Q: A lone phenylalanine sits among the leucines of a mostly helical site on the ancillary SecYEG translocon subunit from Pseudomonadota.

The target sequence is: MAVLDLQEQEQVDAFKAWWKNNGKWLLIALVLAVGGFAAMQGWQFYKEKKMADASTLYAELEKQLASNDPKRINDAGQAVIDQYGSTAYAPRAALLAAQVNLQNKDVARAKSQLEWVIKHADETGLQNVARLKLASVLLDEKNYADALKLLDVKHAESFMGLYADLKGDVLHSQGKADEARAAYQLAFNKTDAQSKYRNLIQMKLDALGGAK

The starting nanobody is: QVQLQESGGGLVQPGGSLRLSCAASGFTLSYSLLSWVRQAPGEGREWVSYIYHSRDFTYYADSVKGRFTIARDNVKNTLYLLMDSLKSDDTAVYYCARLDWLLHDLPLHYEFDVWGQGTQVTVSS

Predicted structure:
């Protein structure tokens, strides 16, 4: 190893002085950067664990569907909503529980669960599913005004067929055959030509128009 | 769990009548969209009739209109297809099916998610 010349020694000494004056600030910055990175990684792990735990609890709900026991299903569904209400599983749990409650004639509880989805779901697709289900319940109750109010909201184009079809059902139940035909025609036009659902819309049009 | 079971098929002469039954378990018919679907030998599926909503909106294919009647009994939780004036063209396996939507990926899709096993109807002289 060669002895440093005078100029090399001056450069080494300048670096040592600079390090003495600034090195602790560099080390402090490094510690904060490492600490910040570790905090970010810990937060990501927490979010992933929360989603995994919500998924596990949702799978328990799906197993309880086999029991066909409304209490077990509602308890499992409520657990997802209460503990993981911010996750994508909560509105899905509420929709499943609402359907079970409708099938078991607990209409009031089903409506409450559908309303929860409308207010709290982040996914507009799930909000639309809940609105359509709730409007169908209101149609069954002959509450046409509230059903139409739900159906007049802004929604994605991909839902236009479903909204127009249910609006047609409400209008038809009110005896407004011409308006119902217009709504069903819109539903037909907005439904994929390969959809098996489109056949039902055509039959609804035929029933109203008959010879037309 | 959620099941549909057809019965009431058989052999009948032209002009005769049959009543098909579809017993539902695990769900209430009054909140479901229900259909009768038939498949003749070597043919595709034909959607024969629908009953929609608890208010009994009914719809029929042109091929059966005026001859077939869809009905349900919410107390027995049973769907019926009353078939009158049967023709040889009505020979098929008849299925009952439930239409519901899937909570899969969006956008939402309506699909028939529950099917019965079918009952054979044969119309021959």
């Amino acid at each position: 190893m060669a002895v440093l010349d005078l100029q090399e020694q001056e450069q080494v000494d300048a670096f040592k002085a600079w390090w003495k004056n600034n090195g602790k600030w560099l080390l402090i910055a490094l510690v904060l950067a490492v600490g910040g990175f570790a905090a970010m990684q810990g937060w990501q792990f927490y979010k992933e664990k929360k989603m995994a735990d919500a998924s596990t609890l949702y799978a328990e709900l799906e197993k309880q569907l086999a029991s066909n026991d409304p209490k077990r299903i509602n308890d499992a569904g409520q657990a997802v909503i209460d503990q993981y209400g911010s996750t994508a599983y909560a509105p899905r749990a509420a929709l499943l529980a609402a359907q079970v409650n409708l099938q078991n004639k607990d209409v009031a509880r089903a409506k409450s669960q559908l309303e929860w989805v409308i207010k709290h779901a982040d996914e507009t697709g799930l909000q639309n599913v809940a609105r359509l289900k709730l409007a169908s319940v209101l149609l069954d109750e002959k509450n046409y005004a509230d059903a139409l109010k739900l159906l007049d909201v802004k929604h994605a184009e991909s839902f236009m067929g479903l909204y127009a079809d249910l609006k047609g059902d409400v209008l038809h139940s009110q005896g407004k055959a011409d308006e119902a035909r217009a709504a069903y025609q819109l539903a037909f036009n907005k439904t994929d030509a390969q959809s098996k659902y489109r056949n039902l819309i055509q039959m609804k049009l035929d029933a109203l128009g008959g010879a037309k | 769990q959620v099941q549909l079971q057809e019965s009431g098929g058989g052999l009948v002469q032209p002009g005769g009548s049959l009543r098909l039954s579809c017993a539902a378990s695990g769900f209430t018919l009054s909140y479901s969209l229900l259909s009768w679907v038939r498949q003749a030998p070597g043919e595709g599926r034909e959607w024969v009739s629908y009953i929609y909503h608890s208010r009994d909106f009914t719809y029929y294919a042109d091929s059966v209109k005026g001859r077939f009647t869809i009905a349900r009994d919410n107390v027995k939780n049973t769907l019926y297809l009353l078939m009158d004036s049967l023709k040889s063209d009505d020979t098929a396996v008849y299925y009952c099916a439930r239409l519901d939507w899937l909570l899969h990926d969006l956008p939402l899709h309506y699909e028939f998610d529950v099917w019965g096993q079918g009952t054979q109807v044969t119309v021959s002289s």

How should I read the mutants?

A: The structures and binding effects are all model predictions, and experiments might show otherwise. Numbering runs sequentially along each chain, without an antibody scheme. Each mutant is compared with the parent sequence, the best nanobody so far.

Q: In CDR3, L106 rests against target G125. Would one expect L106G to bind less well than the starting nanobody?

A: No, better binding is expected, and L106G is kept. The glycine has no lasting contact, but binder D100 gains a salt bridge to target K133, while binder Y31 and F57 reach target V107 and H172. Binder R55 also escapes the like charge of target K142. A more flexible loop may let the nanobody settle better.

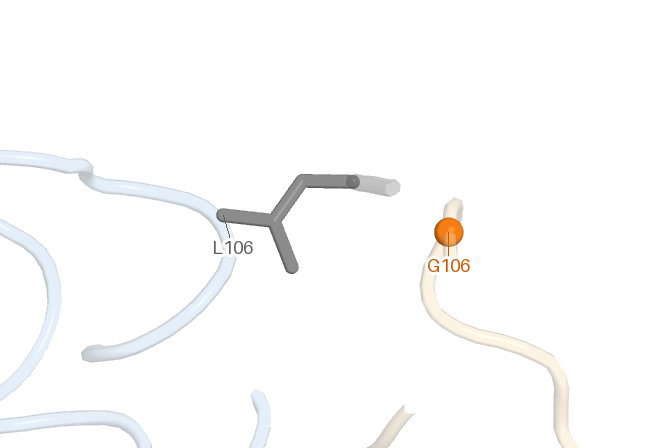
L106G, with the old side chain gray and the new residue orange; target residues, blue in close-ups, are too distant to appear here. These views use one predicted model apiece and draw its polar contacts as dashes; the description keeps to bonds found in a majority of the models.

Q: W101 in CDR3 lies against target V129, F159 and L162. Is predicted binding enhanced by W101S?

A: No, it is greatly diminished. Serine makes no stable contact, and binder F27, Y31 and F57 lose contacts too. That hydrophobic patch probably needs a large nonpolar partner.

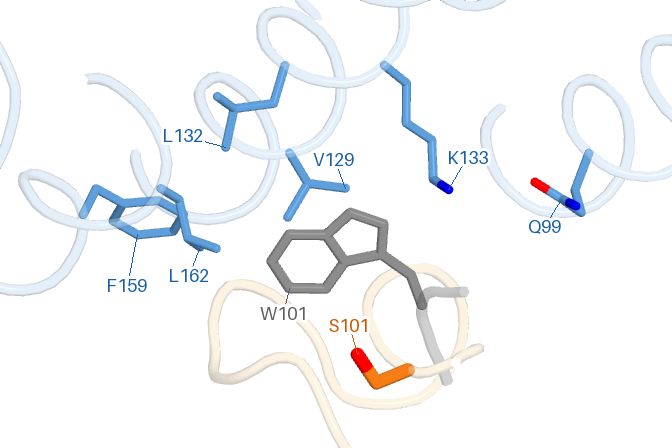
W101S with target V129, F159 and L162.

Q: In the model, does W101D, replacing the same tryptophan, tighten or loosen the complex?

A: It loosens it considerably. Aspartate forms a salt bridge with target K133, but the pose shifts and CDR1 loses contacts with target Q103 and V107. A charge pair apparently cannot replace the ring's packing.

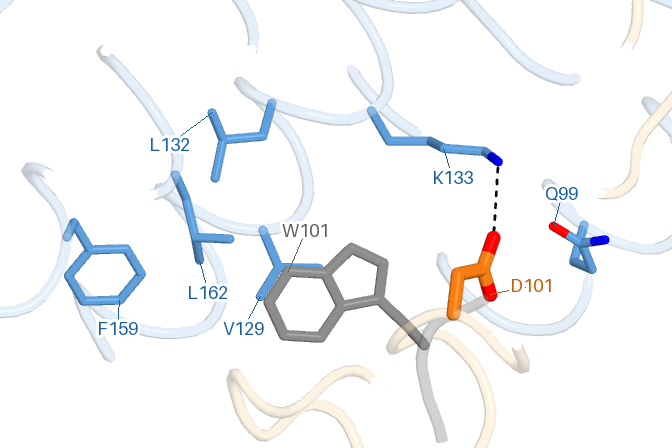
W101D with target V129, K133 and F159.

Q: Next door, D100 pairs with target K133. After D100P, does predicted binding go down?

A: Yes, steeply. Proline finds no steady partner and the nanobody shifts, bringing its W101 onto target Q99 and L102 while CDR1 loses contacts. The missing salt bridge and a constrained backbone could both contribute.

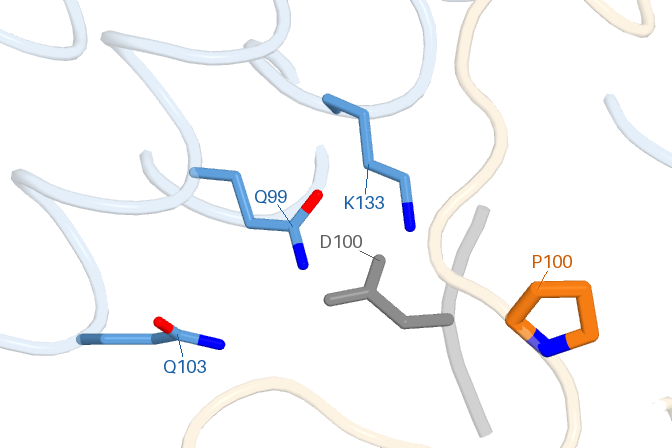
D100P with target Q99, Q103 and K133.

Q: Y50 in CDR2 covers target L200 and M203. How would you characterise the impact of Y50I on the bound state?

A: The modelled bound state is strongly destabilised. Isoleucine keeps target L200 but misses M203, and L200 trades its contact with binder Y59 for one with W47. Being hydrophobic seems insufficient without the ring's reach.

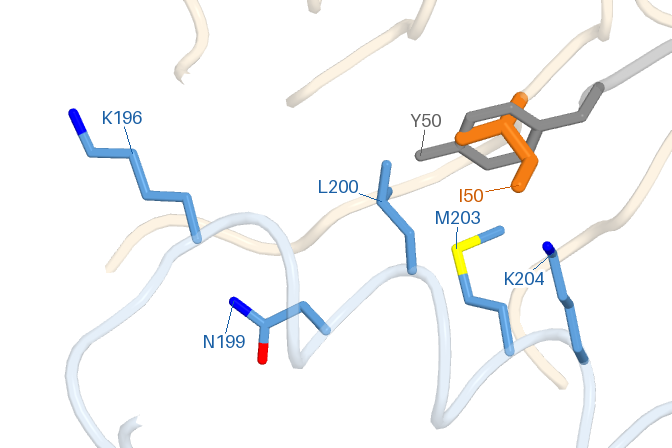
Y50I with target L200 and M203.

Q: G26 in CDR1 hydrogen-bonds through its backbone to target N68. Is G26A predicted to strengthen or weaken binding?

A: It is predicted to strengthen it, and joins L106G in the parent sequence. Alanine only grazes target N68, so the contacts don't explain the gain. It may steady the CDR1 backbone.

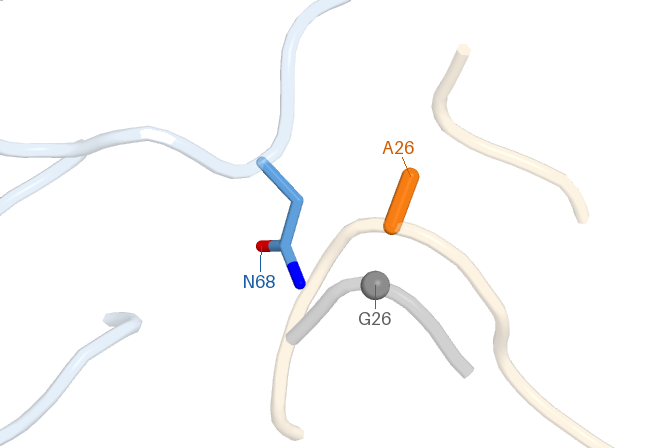
G26A with target N68.

Q: In this parent sequence, D100 still bridges to target K133. Would one expect D100P to bind less well here?

A: Yes, weaker binding is predicted. The bridge again disappears and the pose moves. New contacts, including binder L99 with target Y197, apparently fail to offset losses such as binder T28's hydrogen bond to the backbone of target Q103.

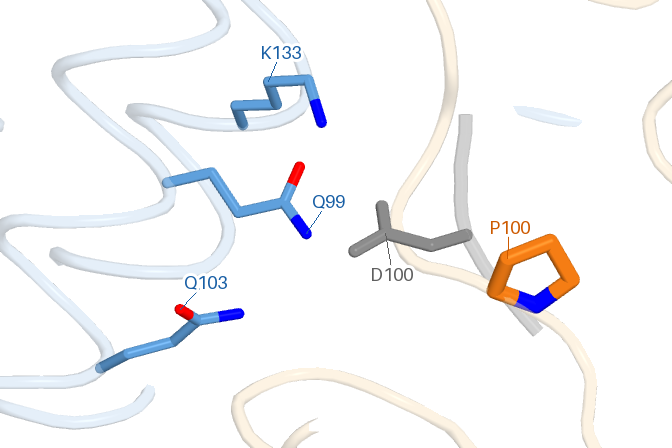
D100P in the G26A/L106G background, with target Q99, Q103 and K133.

Q: H53 in CDR2 has no consistent target contact in the parent sequence. Is computed binding enhanced by H53Y?

A: Yes, it is enhanced, and H53Y is carried forward. Tyrosine has no consistent contact either, and binder S54 loses its hydrogen bond to target D140 while binder F57 leaves target H172. The contacts leave this gain unexplained.

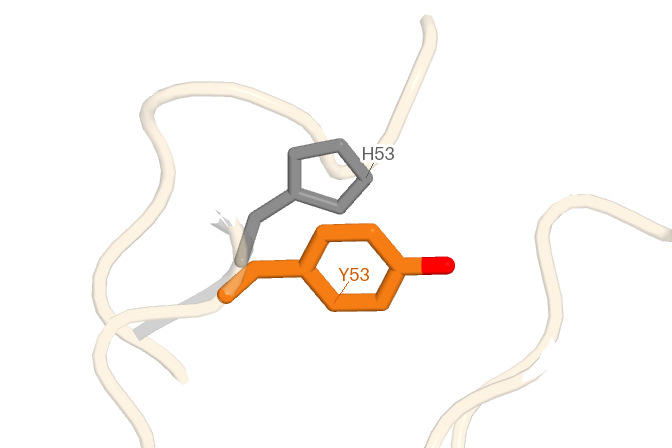
H53Y, with no target residue near enough to draw.

Q: Binder Y50 now hydrogen-bonds to the backbone of target K196 besides covering L200 and M203. Does Y50L tighten or loosen the modelled complex?

A: It loosens it greatly. No reliable pose emerges, so leucine's contacts are unknown. It lacks both the ring and the hydroxyl, which may be the reason.

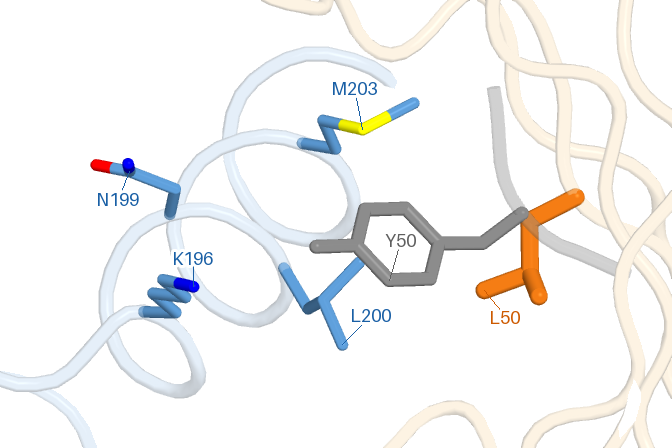
Y50L with target K196, L200 and M203.

Q: Y59 in CDR2 spans target L200, M203, K204 and A207. Does expected binding go down after Y59V?

A: Yes, a long way. Valine reaches only target M203 and K204, and binder Y50 loses its hydrogen bond while binder Y52 leaves target L200. Valine is probably too small to cover this helix face and support the nearby tyrosines.

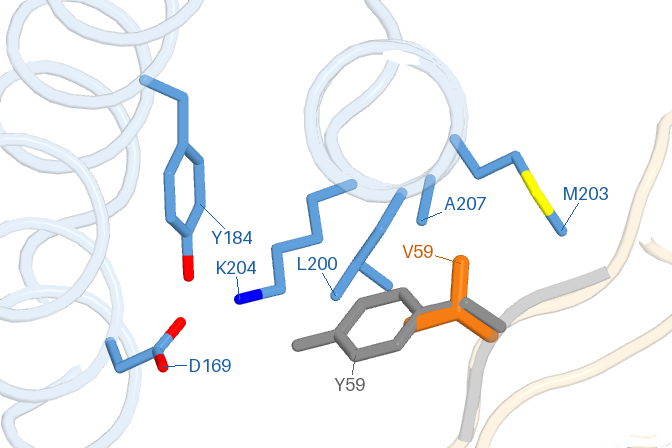
Y59V with target L200, M203, K204 and A207.

Q: Returning to Y50, against target K196, L200 and M203, how would you characterise the impact of Y50V?

A: The predicted bound state is heavily destabilised. Valine touches both L200 and M203 but loses the hydrogen bond. Binder W47 gains contact with target N199 and L200, while binder Y52 and Y59 lose L200. Taken with isoleucine and leucine, this suggests that tyrosine's shape organises the surrounding packing.

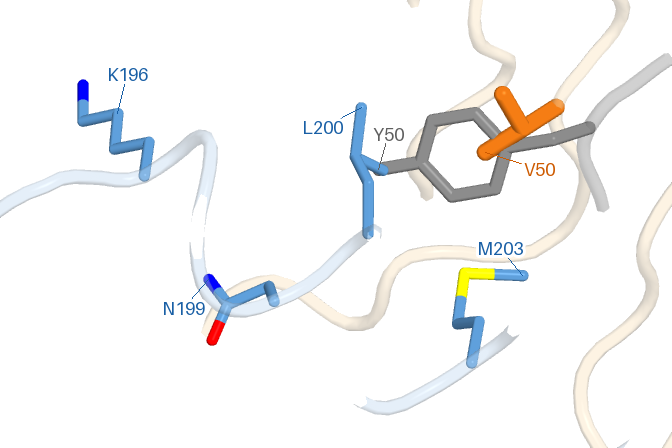
Y50V with target K196, N199, L200 and M203.

Q: Y52 in CDR2 leans on target L200 and K204, and hydrogen-bonds to the latter. Is Y52S predicted to strengthen or weaken binding?

A: It is predicted to weaken it. Serine holds no contact, and binder L33 also leaves target L200. CDR1 gains some interactions, including a hydrogen bond from Y31 to target D140, but these seem not to repay the lost packing.

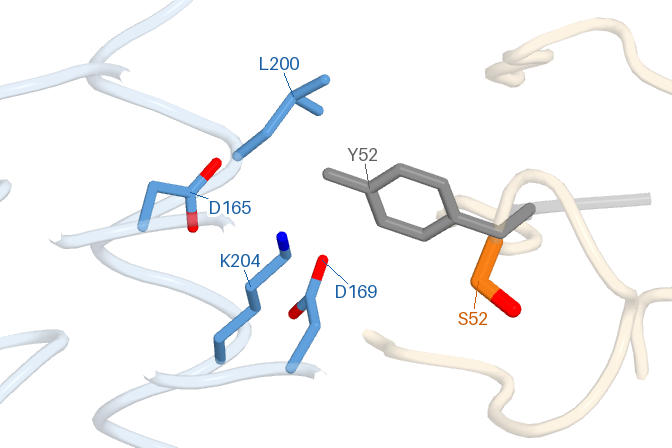
Y52S with target D169, L200 and K204.

Q: L103 in CDR3 meets target L95 and L96. Would one expect L103Y to bind less well than the parent sequence?

A: No, comparable binding is expected, so leucine stays. Tyrosine keeps both contacts, adds target V129 and makes a backbone hydrogen bond to target Y58. This patch seems to accept either bulky side chain without rewarding the extra contacts.

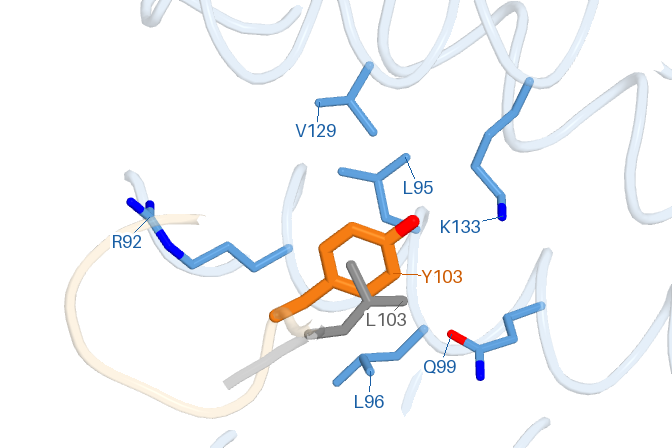
L103Y with target L95, L96 and V129.

Q: Binder W101 still sits on target V129, F159 and L162. Does W101D enhance predicted binding in this parent sequence?

A: No, it is sharply diminished. Aspartate again pairs with target K133, while binder Y50 and Y52 lose interactions. As with serine, uncovering the hydrophobic patch is the likely cost.

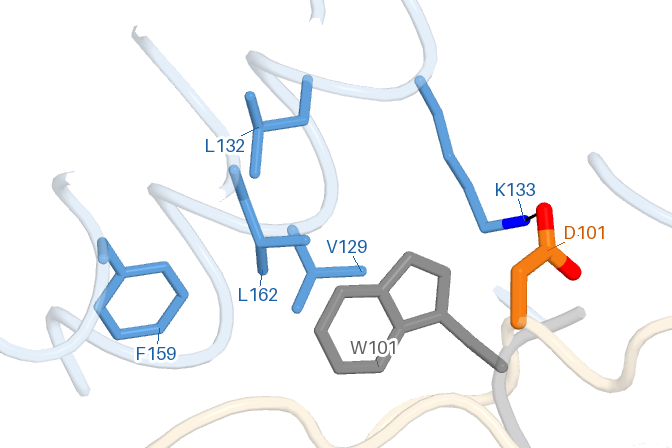
W101D in the G26A/H53Y/L106G background, with target K133, F159 and L162.

Q: S54 in CDR2 only brushes target D140. After S54T, does modelled binding go down?

A: Yes, it goes down. Threonine's contact with D140 is just as faint, so nothing local explains the drop. Binder Y50 loses its hydrogen bond to target K196, perhaps because the branched side chain disturbs the loop.

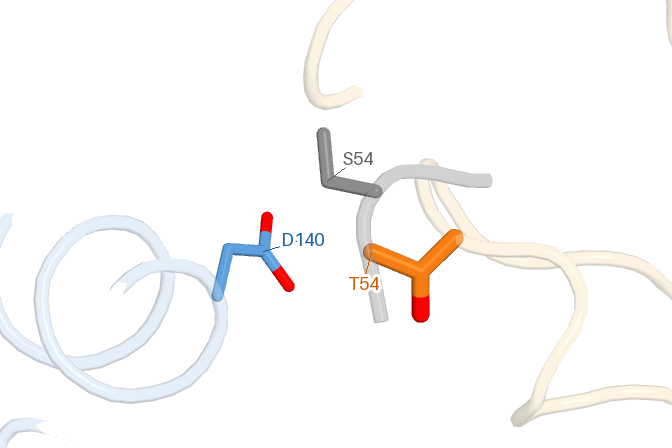
S54T with target D140.

Q: R55 in CDR2 forms salt bridges with target D140 and D169, hydrogen-bonds to S136 and lies against L139. How would you characterise the impact of R55N?

A: The computed bound state is severely destabilised. Asparagine merely skims target L139 and S173, and binder Y50 loses its hydrogen bond. A short, neutral side chain presumably cannot span the two aspartates or complement their charge.

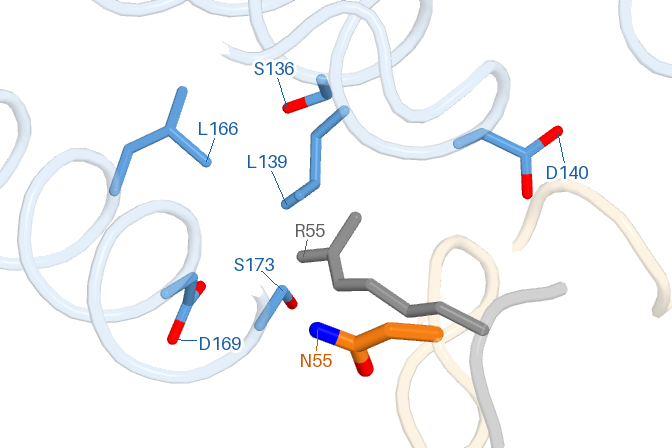
R55N with target S136, L139, D140 and D169.

Q: Which design is best overall?

A: G26A/H53Y/L106G, which is predicted to bind far better than the start, with a confidently modelled interface.

Its sequence is: QVQLQESGGGLVQPGGSLRLSCAASAFTLSYSLLSWVRQAPGEGREWVSYIYYSRDFTYYADSVKGRFTIARDNVKNTLYLLMDSLKSDDTAVYYCARLDWLLHDGPLHYEFDVWGQGTQVTVSS

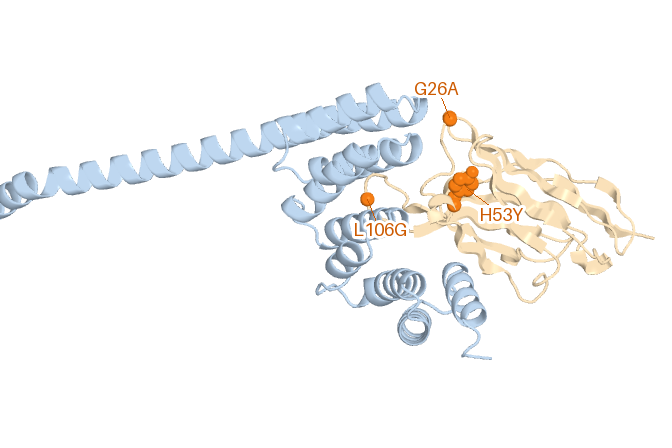
The whole final complex, target pale blue and binder pale orange, with the G26A/H53Y/L106G changes as orange spheres.

Q: What does this target want from a binder?

A: The predictions favor aromatic side chains on two hydrophobic patches: binder W101 on target V129, F159 and L162, and binder Y50, Y52 and Y59 along the helix bearing target L200, M203 and K204. They also favor complementary charges, with binder R55 between target D140 and D169, and binder D100 beside target K133. Binder position 103 accepts leucine or tyrosine.

The predicted gains come from alanine at 26, tyrosine at 53 and glycine at 106, which hardly touch the target and probably act indirectly. The changes to avoid are shrinking the interface aromatics, even for a new salt bridge, removing the arginine at 55, and placing proline at 100 or threonine at 54.